Engineer: The target is a bacterial GGDEF domain-containing protein: MAGVHFGFDNFKQLLELNIGISERLDESRSESFTLLYCDFSTVSQEVIKSSLESVLRTSDSIVNSESDYFFVLPYTDKYGAEIVKNMFRDFFARELDSYMVSYPKDGEKPRQLLEELRDTVSTTYQNDLRCLDKFIQYR

The starting nanobody, numbered sequentially along its chain: QVQLQESGGGLVQAGGSLRLSCAASGNISSIRMMGWYRQAPGKEREFVAGIARSYTYYADSVKGRFTISRDNAKNTVYLQMNSLKPEDTAVYYCAAYDSENYKEYWGQGTQVTVSS

Here is the predicted structure of the unmutated complex.
Amino acid sequence: MAGVHFGFDNFKQLLELNIGISERLDESRSESFTLLYCDFSTVSQEVIKSSLESVLRTSDSIVNSESDYFFVLPYTDKYGAEIVKNMFRDFFARELDSYMVSYPKDGEKPRQLLEELRDTVSTTYQNDLRCLDKFIQYR
Amino acid sequence: QVQLQESGGGLVQAGGSLRLSCAASGNISSIRMMGWYRQAPGKEREFVAGIARSYTYYADSVKGRFTISRDNAKNTVYLQMNSLKPEDTAVYYCAAYDSENYKEYWGQGTQVTVSS
Repeated sequence: MAGVHFGFDNFKQLLELNIGISERLDESRSESFTLLYCDFSTVSQEVIKSSLESVLRTSDSIVNSESDYFFVLPYTDKYGAEIVKNMFRDFFARELDSYMVSYPKDGEKPRQLLEELRDTVSTTYQNDLRCLDKFIQYR
Repeated sequence: QVQLQESGGGLVQAGGSLRLSCAASGNISSIRMMGWYRQAPGKEREFVAGIARSYTYYADSVKGRFTISRDNAKNTVYLQMNSLKPEDTAVYYCAAYDSENYKEYWGQGTQVTVSS
């Protein structure tokens, strides 16, 4: 299976790990890694599994809550993440609700990245991404 | 670098068939997915068919009429187009995806014209 699937409850820790790796490698990139959200609600689990095996690298990380899929793409800017999104779009033969945020350009902490993602998806699509609320713990 | 060379385009009457070829060369070791796209005059480029290892997938508009296949020994992908319609008229582009770097490569395209 391409990509490593993590439990959803570990999403914040997964982002912390990727931030720490980026800092250790002393890179000056504005987009050191990209977090890609895709709504897979119209796709069967068998097709999803095949797509993950075809599209993702072994260094990519996957978490999901039901049909909301999140991919952490190391060493990948938004241009590269767009290619990943388009590969899924073509694999499924349909447009996907999606959004992406990049560390550190769009936030330096997991909460900032996830809050931007949730807020934008909520205002753009009919999906509030309430699964992310426990990681954001506002106010 | 990856180079893609399409061939097999041309003029055909409605109901006819054509077979497109796309030969890949260069640093192709990380190419896991290849596909065909098309662009008709005044329209955006649209996906036609793709292949990843043994998995094939198609746009709804061509499903049942077009078949994508691959000859790994020749690093060549084929698009068999049957029951062609005037609306299939377009420039057909081959694309290859470098899955390790998430980069895409495109051929220069081959014209397919389906007359009524």

Analyst: All structures and binding effects here are computed predictions, with no experimental measurements behind them.

Engineer: How does I28L in CDR1 compare with the starting design?

Analyst: It probably outperforms it, and becomes the running best. Neither isoleucine nor leucine makes lasting contact with the target here. Elsewhere, binder Y97 gains a hydrogen bond to the target's V55 backbone, while binder M33 and Y102 lose contact with target M87 and G80, respectively. The effect may be indirect, through the loop's shape, but the contacts don't settle it.

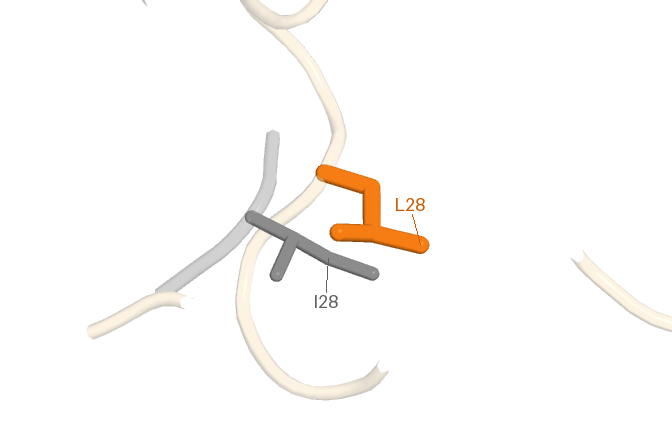
I28L, with no target residue near enough to draw; close-ups show the old side chain in gray, the new in orange and target residues in blue. Dashes in these pictures mark polar contacts in a single prediction; some don't hold up in repeat predictions, and the text doesn't count them.

Engineer: Up, down or flat: binding after R32L, also in CDR1?

Analyst: Down, by the prediction, so arginine stays. It hydrogen-bonds to the backbone of target E53 and L56, whereas leucine only grazes target M1 and S54. Leucine's side chain has no hydrogen-bond donor, which probably makes it a poor partner for this polar end of a target helix.

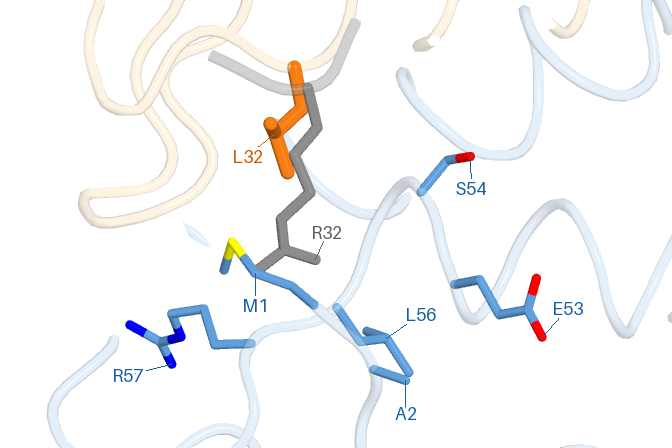
R32L beside target E53, S54 and L56.

Engineer: Were the binder to carry Y97Q in CDR3, how would it fare?

Analyst: Likely far worse than the running best. Tyrosine hydrogen-bonds to the target's V55 backbone and rests against target V55, I83 and M87. The mutant can't be placed reliably, so its contacts are unknown. I infer that this greasy patch needs the broad ring, which a smaller, polar glutamine can't replace.

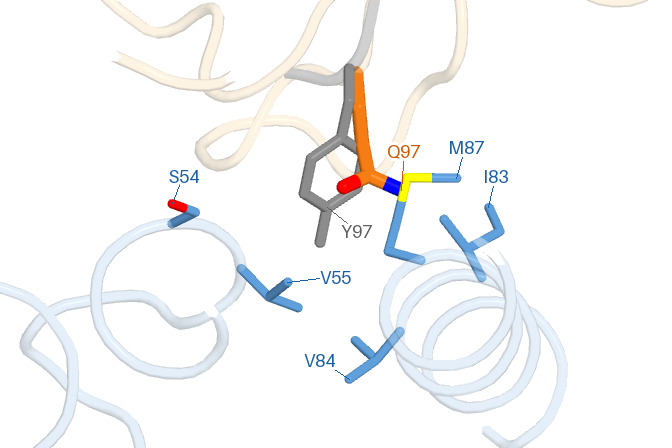
Y97Q, overlaid on the earlier design's pose, near target V55, I83 and M87.

Engineer: What verdict would you give Y102W in CDR3?

Analyst: Strongly unfavourable; predicted binding falls sharply. Tyrosine hydrogen-bonds to target R57 and D60 while lying against T76 and V84. Tryptophan reaches target L73 and bonds to the V55 backbone, but gives up the bonds to R57 and D60, and binder Y97 loses its own bond to V55. Extra bulk apparently can't make up for that polar pairing.

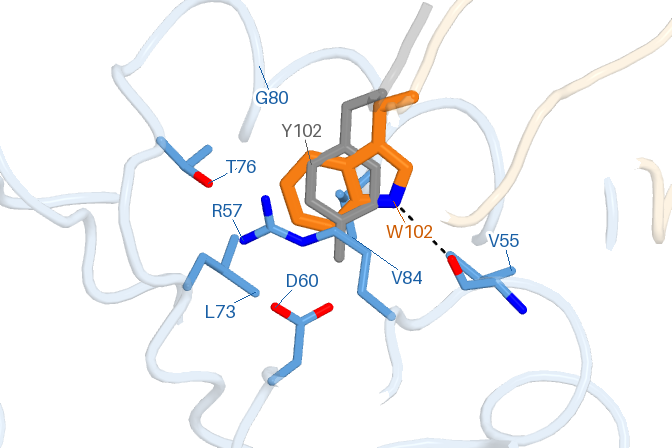
Y102W among target V55, R57, D60, L73 and V84.

Engineer: Is Y97R an upgrade?

Analyst: No, a predicted downgrade. Arginine keeps contact with target M87 and forms a salt bridge with D90, but leaves the target's V55 and I83, including the backbone hydrogen bond. As with glutamine, losing the ring over the hydrophobic patch seems costly, even with a new charge pair.

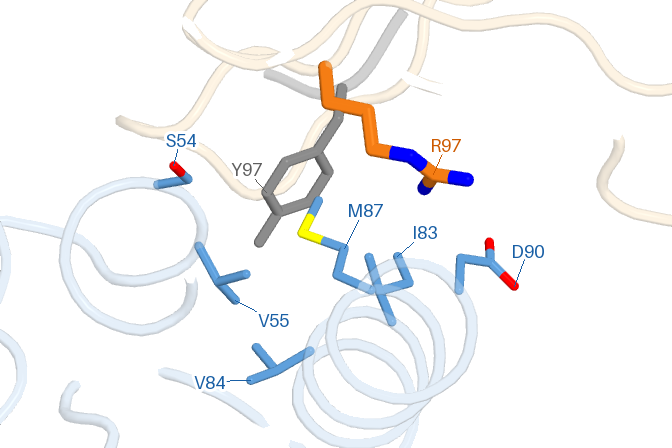
Y97R near target V55, I83, M87 and D90.

Engineer: What impact does Y102H have on binding strength?

Analyst: Predicted strength is about unchanged, and the running best keeps tyrosine. Histidine preserves the hydrogen bonds to target R57 and D60 and the contact with V84, though it no longer reaches T76. Set beside tryptophan, this suggests that a ring able to bond with both charged residues matters more than size.

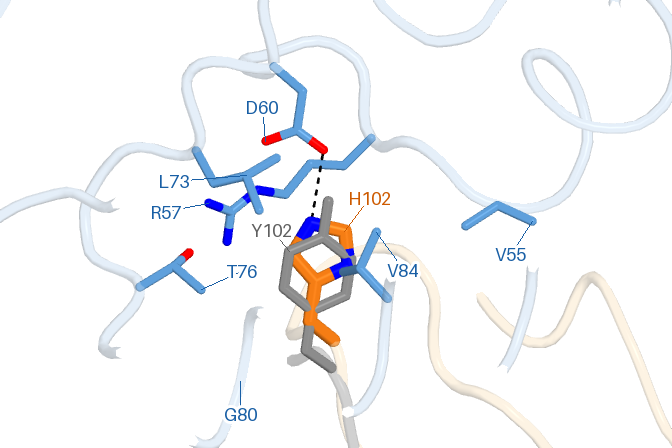
Y102H near target R57, D60, T76 and V84.

Engineer: How does Y55R in CDR2 compare with the running best?

Analyst: It probably underperforms by a wide margin. Both side chains lie against target F91, but binder M33 loses its contact with F91, and binder Y97 its bond to the target's V55 backbone. A flexible, charged chain may suit that phenylalanine less well than another aromatic ring, although the contacts only partly explain so large a drop.

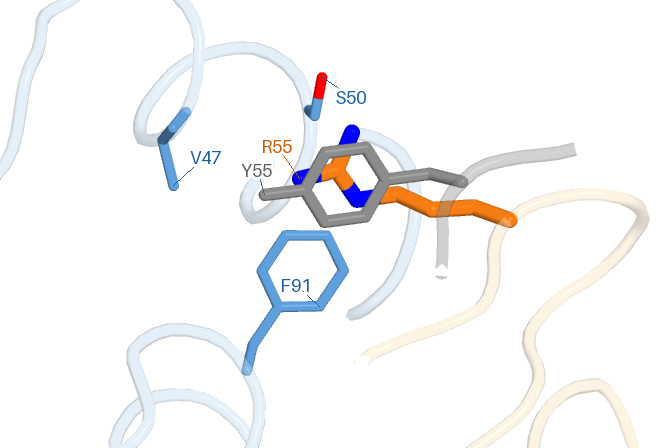
Y55R beside target V47, S50 and F91.

Engineer: Up, down or flat after S30G+M33V+Y55F+Y57N, across CDR1 and CDR2?

Analyst: Flat, as modelled, so none is carried forward. Binder position 30 stays off the interface. V33 touches target S54 and M87, where methionine touched S54, V55 and F91. Binder F55 keeps a ring against target F91 and adds V47. Binder N57 swaps contact with target D90 and F91 for hydrogen bonds to the F91 and F92 backbone. Gains and losses may cancel, and I can't separate them.

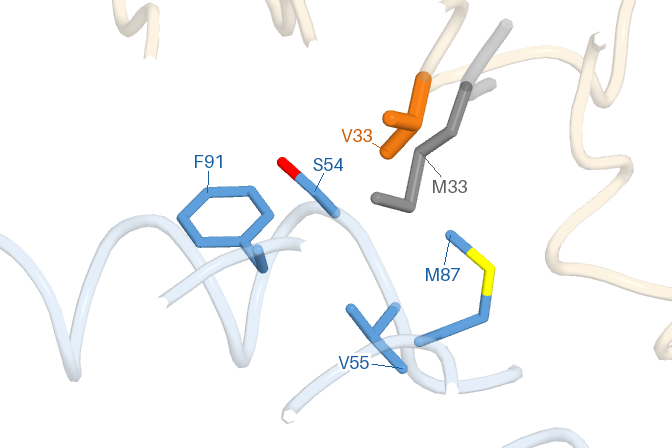
M33V near target S54, V55, M87 and F91.

Engineer: How would the binder fare with M33Q alone?

Analyst: Likely worse than the running best. Glutamine touches target M87 and hydrogen-bonds to its backbone, but abandons methionine's contacts with S54, V55 and F91. Binder Y97 also trades its bond to target V55 for one to D90. An amide is plausibly too polar for these largely hydrophobic surroundings.

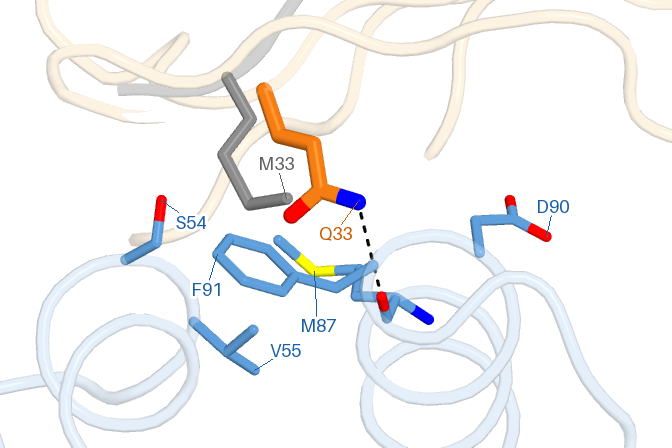
M33Q among target V55, M87, D90 and F91.

Engineer: What's your verdict on S99Q in CDR3?

Analyst: Favourable; predicted binding goes up, and this mutant becomes the running best. Serine only skims target S54, V55 and R57. Glutamine hydrogen-bonds to the backbone of S54 and V55 and leans against M87. Its extra length probably lets the amide reach backbone groups at the helix end that serine leaves unused. Meanwhile, binder Y102 gains a bond to the target's V55 backbone as binder Y97 loses one.

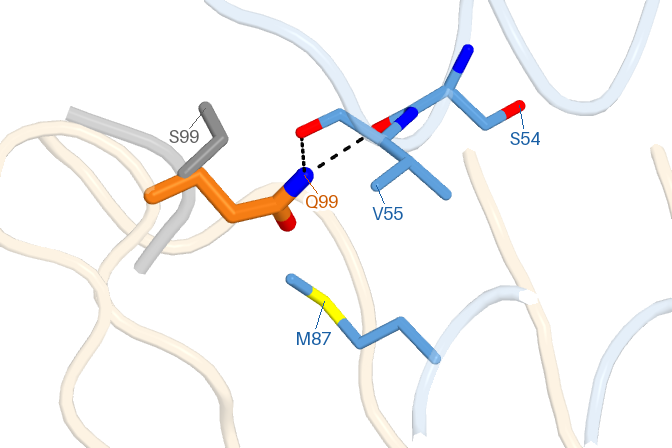
S99Q beside target S54, V55 and M87.

Engineer: Is M33A+Q99G+K103I+E104Q, across CDR1 and CDR3, an upgrade?

Analyst: No, more of a predicted sidegrade, and the running best stands. A33 and G99 retain only faint contacts, and glutamine's backbone bonds disappear. Binder position 103 just brushes target I83 either way, while Q104 sits more loosely against it than glutamate did. Binder Y97 regains its bond to target V55, and Y102 its bond to target R57. That may compensate, but no substitution can be judged individually.

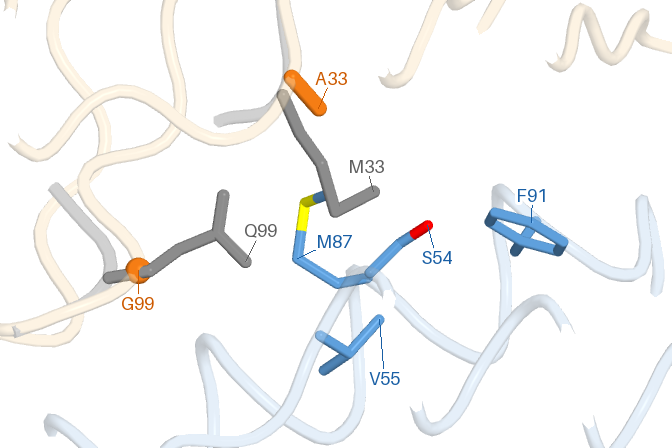
Q99G and M33A near target S54, V55, M87 and F91.

Engineer: What impact does M33L+R53G+Y57S+E104Q have, spanning all three CDRs?

Analyst: Predicted binding strength increases, and the whole set enters the running best. L33 nestles against target M87 and F91, where methionine met S54, V55 and M87. Binder position 53 has no lasting contact either way. Binder S57 replaces tyrosine's contacts with target D90 and F91 with a hydrogen bond to the F91 backbone, and Q104 shifts from target I83 to M87.

The binder's F47, A52 and Y55 also gain contact with target A93, F91 and V47, respectively, although binder R32 loses its backbone bonds. A closer fit around target M87 and F91 may explain the gain, but no single substitution can take the credit.

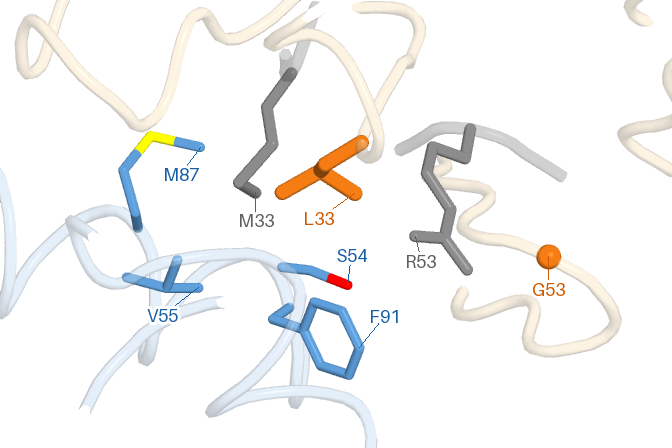
M33L and R53G, with target S54, V55, M87 and F91.

Engineer: How does R32W compare with this running best?

Analyst: It probably underperforms. Arginine now touches and hydrogen-bonds to target S54, and tryptophan does both too. However, binder L33 and A52 lose target F91, and binder E100 loses its contact with target R57. A hydrogen bond alone seems insufficient: the rigid ring may disturb the fit, or the positive charge near target E53 may be missed.

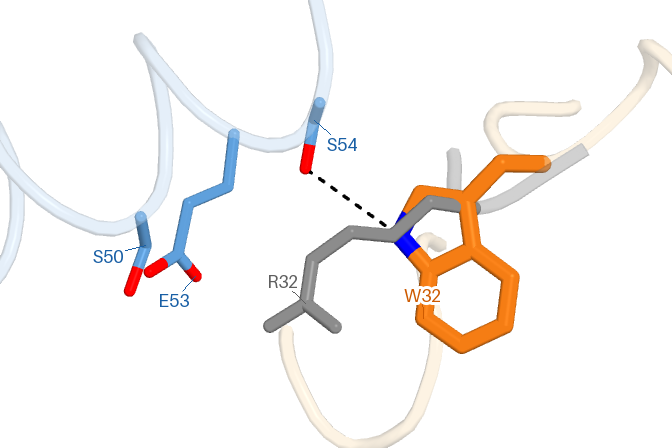
R32W beside target S50, E53 and S54.

Engineer: Up, down or flat after R32K?

Analyst: Flat in the prediction, so arginine remains. Lysine still lies against target S54, and hydrogen-bonds to the E53 backbone instead. Taken with leucine and tryptophan, this suggests that the position prefers a long, flexible, positively charged donor.

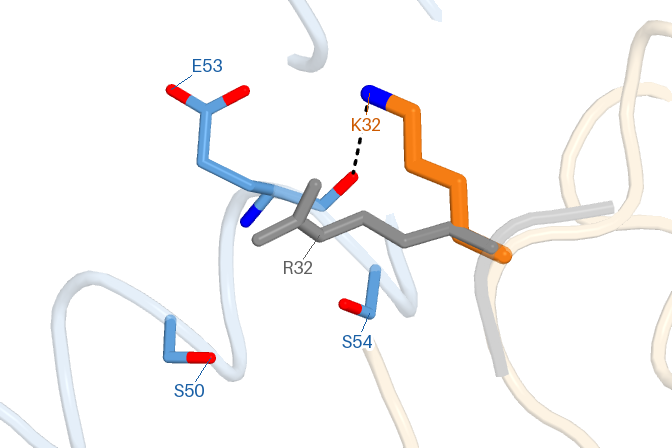
R32K beside target S50, E53 and S54.

Engineer: Were the binder to carry Y102D, how would it fare?

Analyst: Likely far worse than the running best. Aspartate forms a salt bridge with target R57, but loses tyrosine's bond to D60 and its contacts with T76, G80 and V84. It probably leaves the site underfilled, while bringing a negative charge near the target's acidic D60.

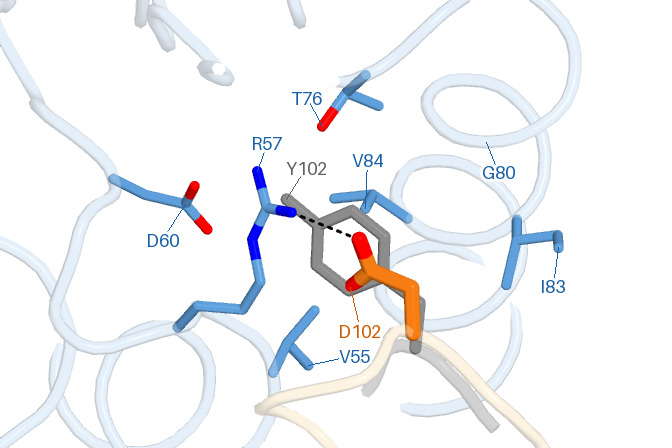
Y102D among target R57, D60, T76, G80 and V84.

Engineer: What verdict would you give S57T in CDR2?

Analyst: Neutral; predicted binding is flat, and serine stays. Threonine keeps the hydrogen bond to the target's F91 backbone and adds some contact with that residue, while framework F47 of the binder loses target A93. Either small hydroxyl side chain appears adequate.

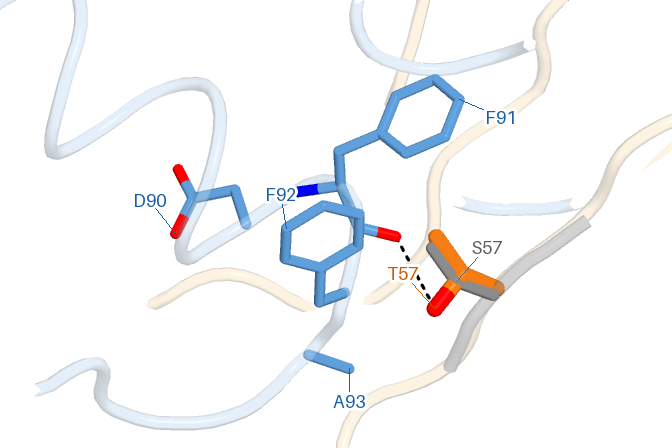
S57T beside target D90, F91, F92 and A93.

Engineer: Is Y97R an upgrade on the present running best?

Analyst: No, a large predicted downgrade. Arginine touches only target M87, losing tyrosine's contact and hydrogen bond with V55, and this time there is no salt bridge to D90. Binder L33 also loses target F91, and Q104 loses target M87. The tyrosine seems to support its neighbours' fit as well as its own.

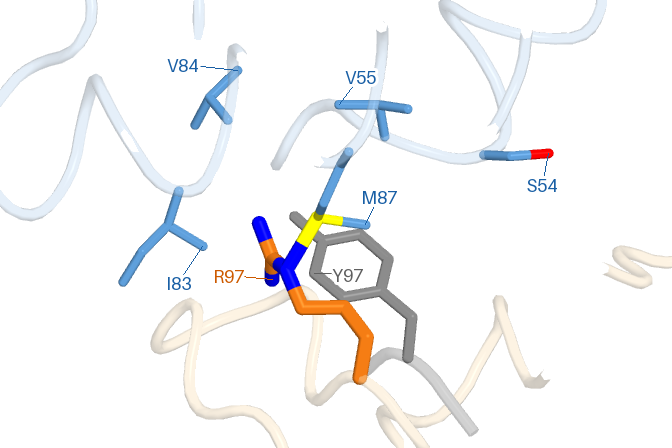
Y97R near target V55, I83 and M87.

Engineer: What impact does Y102E have?

Analyst: Predicted binding strength decreases sharply. Glutamate makes a salt bridge with target R57 and, being longer than aspartate, reaches V84. It still misses D60, T76 and G80, and binder E100 lets go of target T58. Both acids appear to satisfy the target's R57 at the expense of D60, whereas tyrosine and histidine serve both.

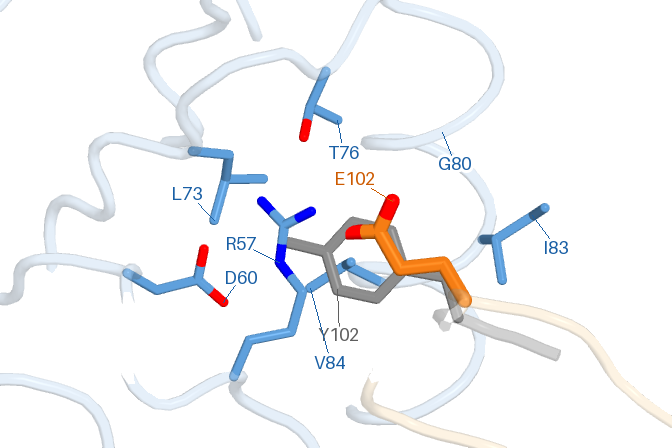
Y102E among target R57, D60, T76, G80 and V84.

Engineer: Which design is best overall?

Analyst: The one carrying I28L+M33L+R53G+Y57S+S99Q+E104Q, which is predicted to bind far better than the start and has a confidently modelled interface: QVQLQESGGGLVQAGGSLRLSCAASGNLSSIRLMGWYRQAPGKEREFVAGIAGSYTSYADSVKGRFTISRDNAKNTVYLQMNSLKPEDTAVYYCAAYDQENYKQYWGQGTQVTVSS

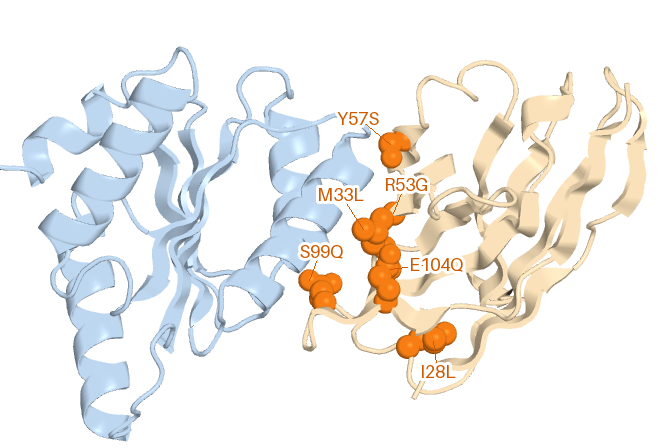
The final complex, with the target pale blue, the binder pale orange and side chains that differ from the start as orange spheres.

Engineer: So what does this target want from a binder?

Analyst: The predictions favour two CDR3 anchors. Binder position 97 wants tyrosine over the target's hydrophobic V55 and M87. Position 102 wants a ring that hydrogen-bonds to target R57 and D60, either tyrosine or histidine.

Around target F91, they favour an aromatic residue at binder position 55 and a nonpolar one at 33. Serine or threonine at binder position 57 supplies a backbone hydrogen bond, while the binder's framework Y37 and F47 meet target D90. Along the target's E53 to L56 stretch, they favour arginine or lysine at binder position 32 and glutamine at 99, though a combined mutant tolerates losing that glutamine. Leucine at 28 seems to help indirectly.

In the binder, they argue against arginine at 55 or 97, glutamine at 33 or 97, leucine or tryptophan at 32, and tryptophan or an acid at 102. In these mutants, a new salt bridge never repays the predicted cost of losing a well-placed ring.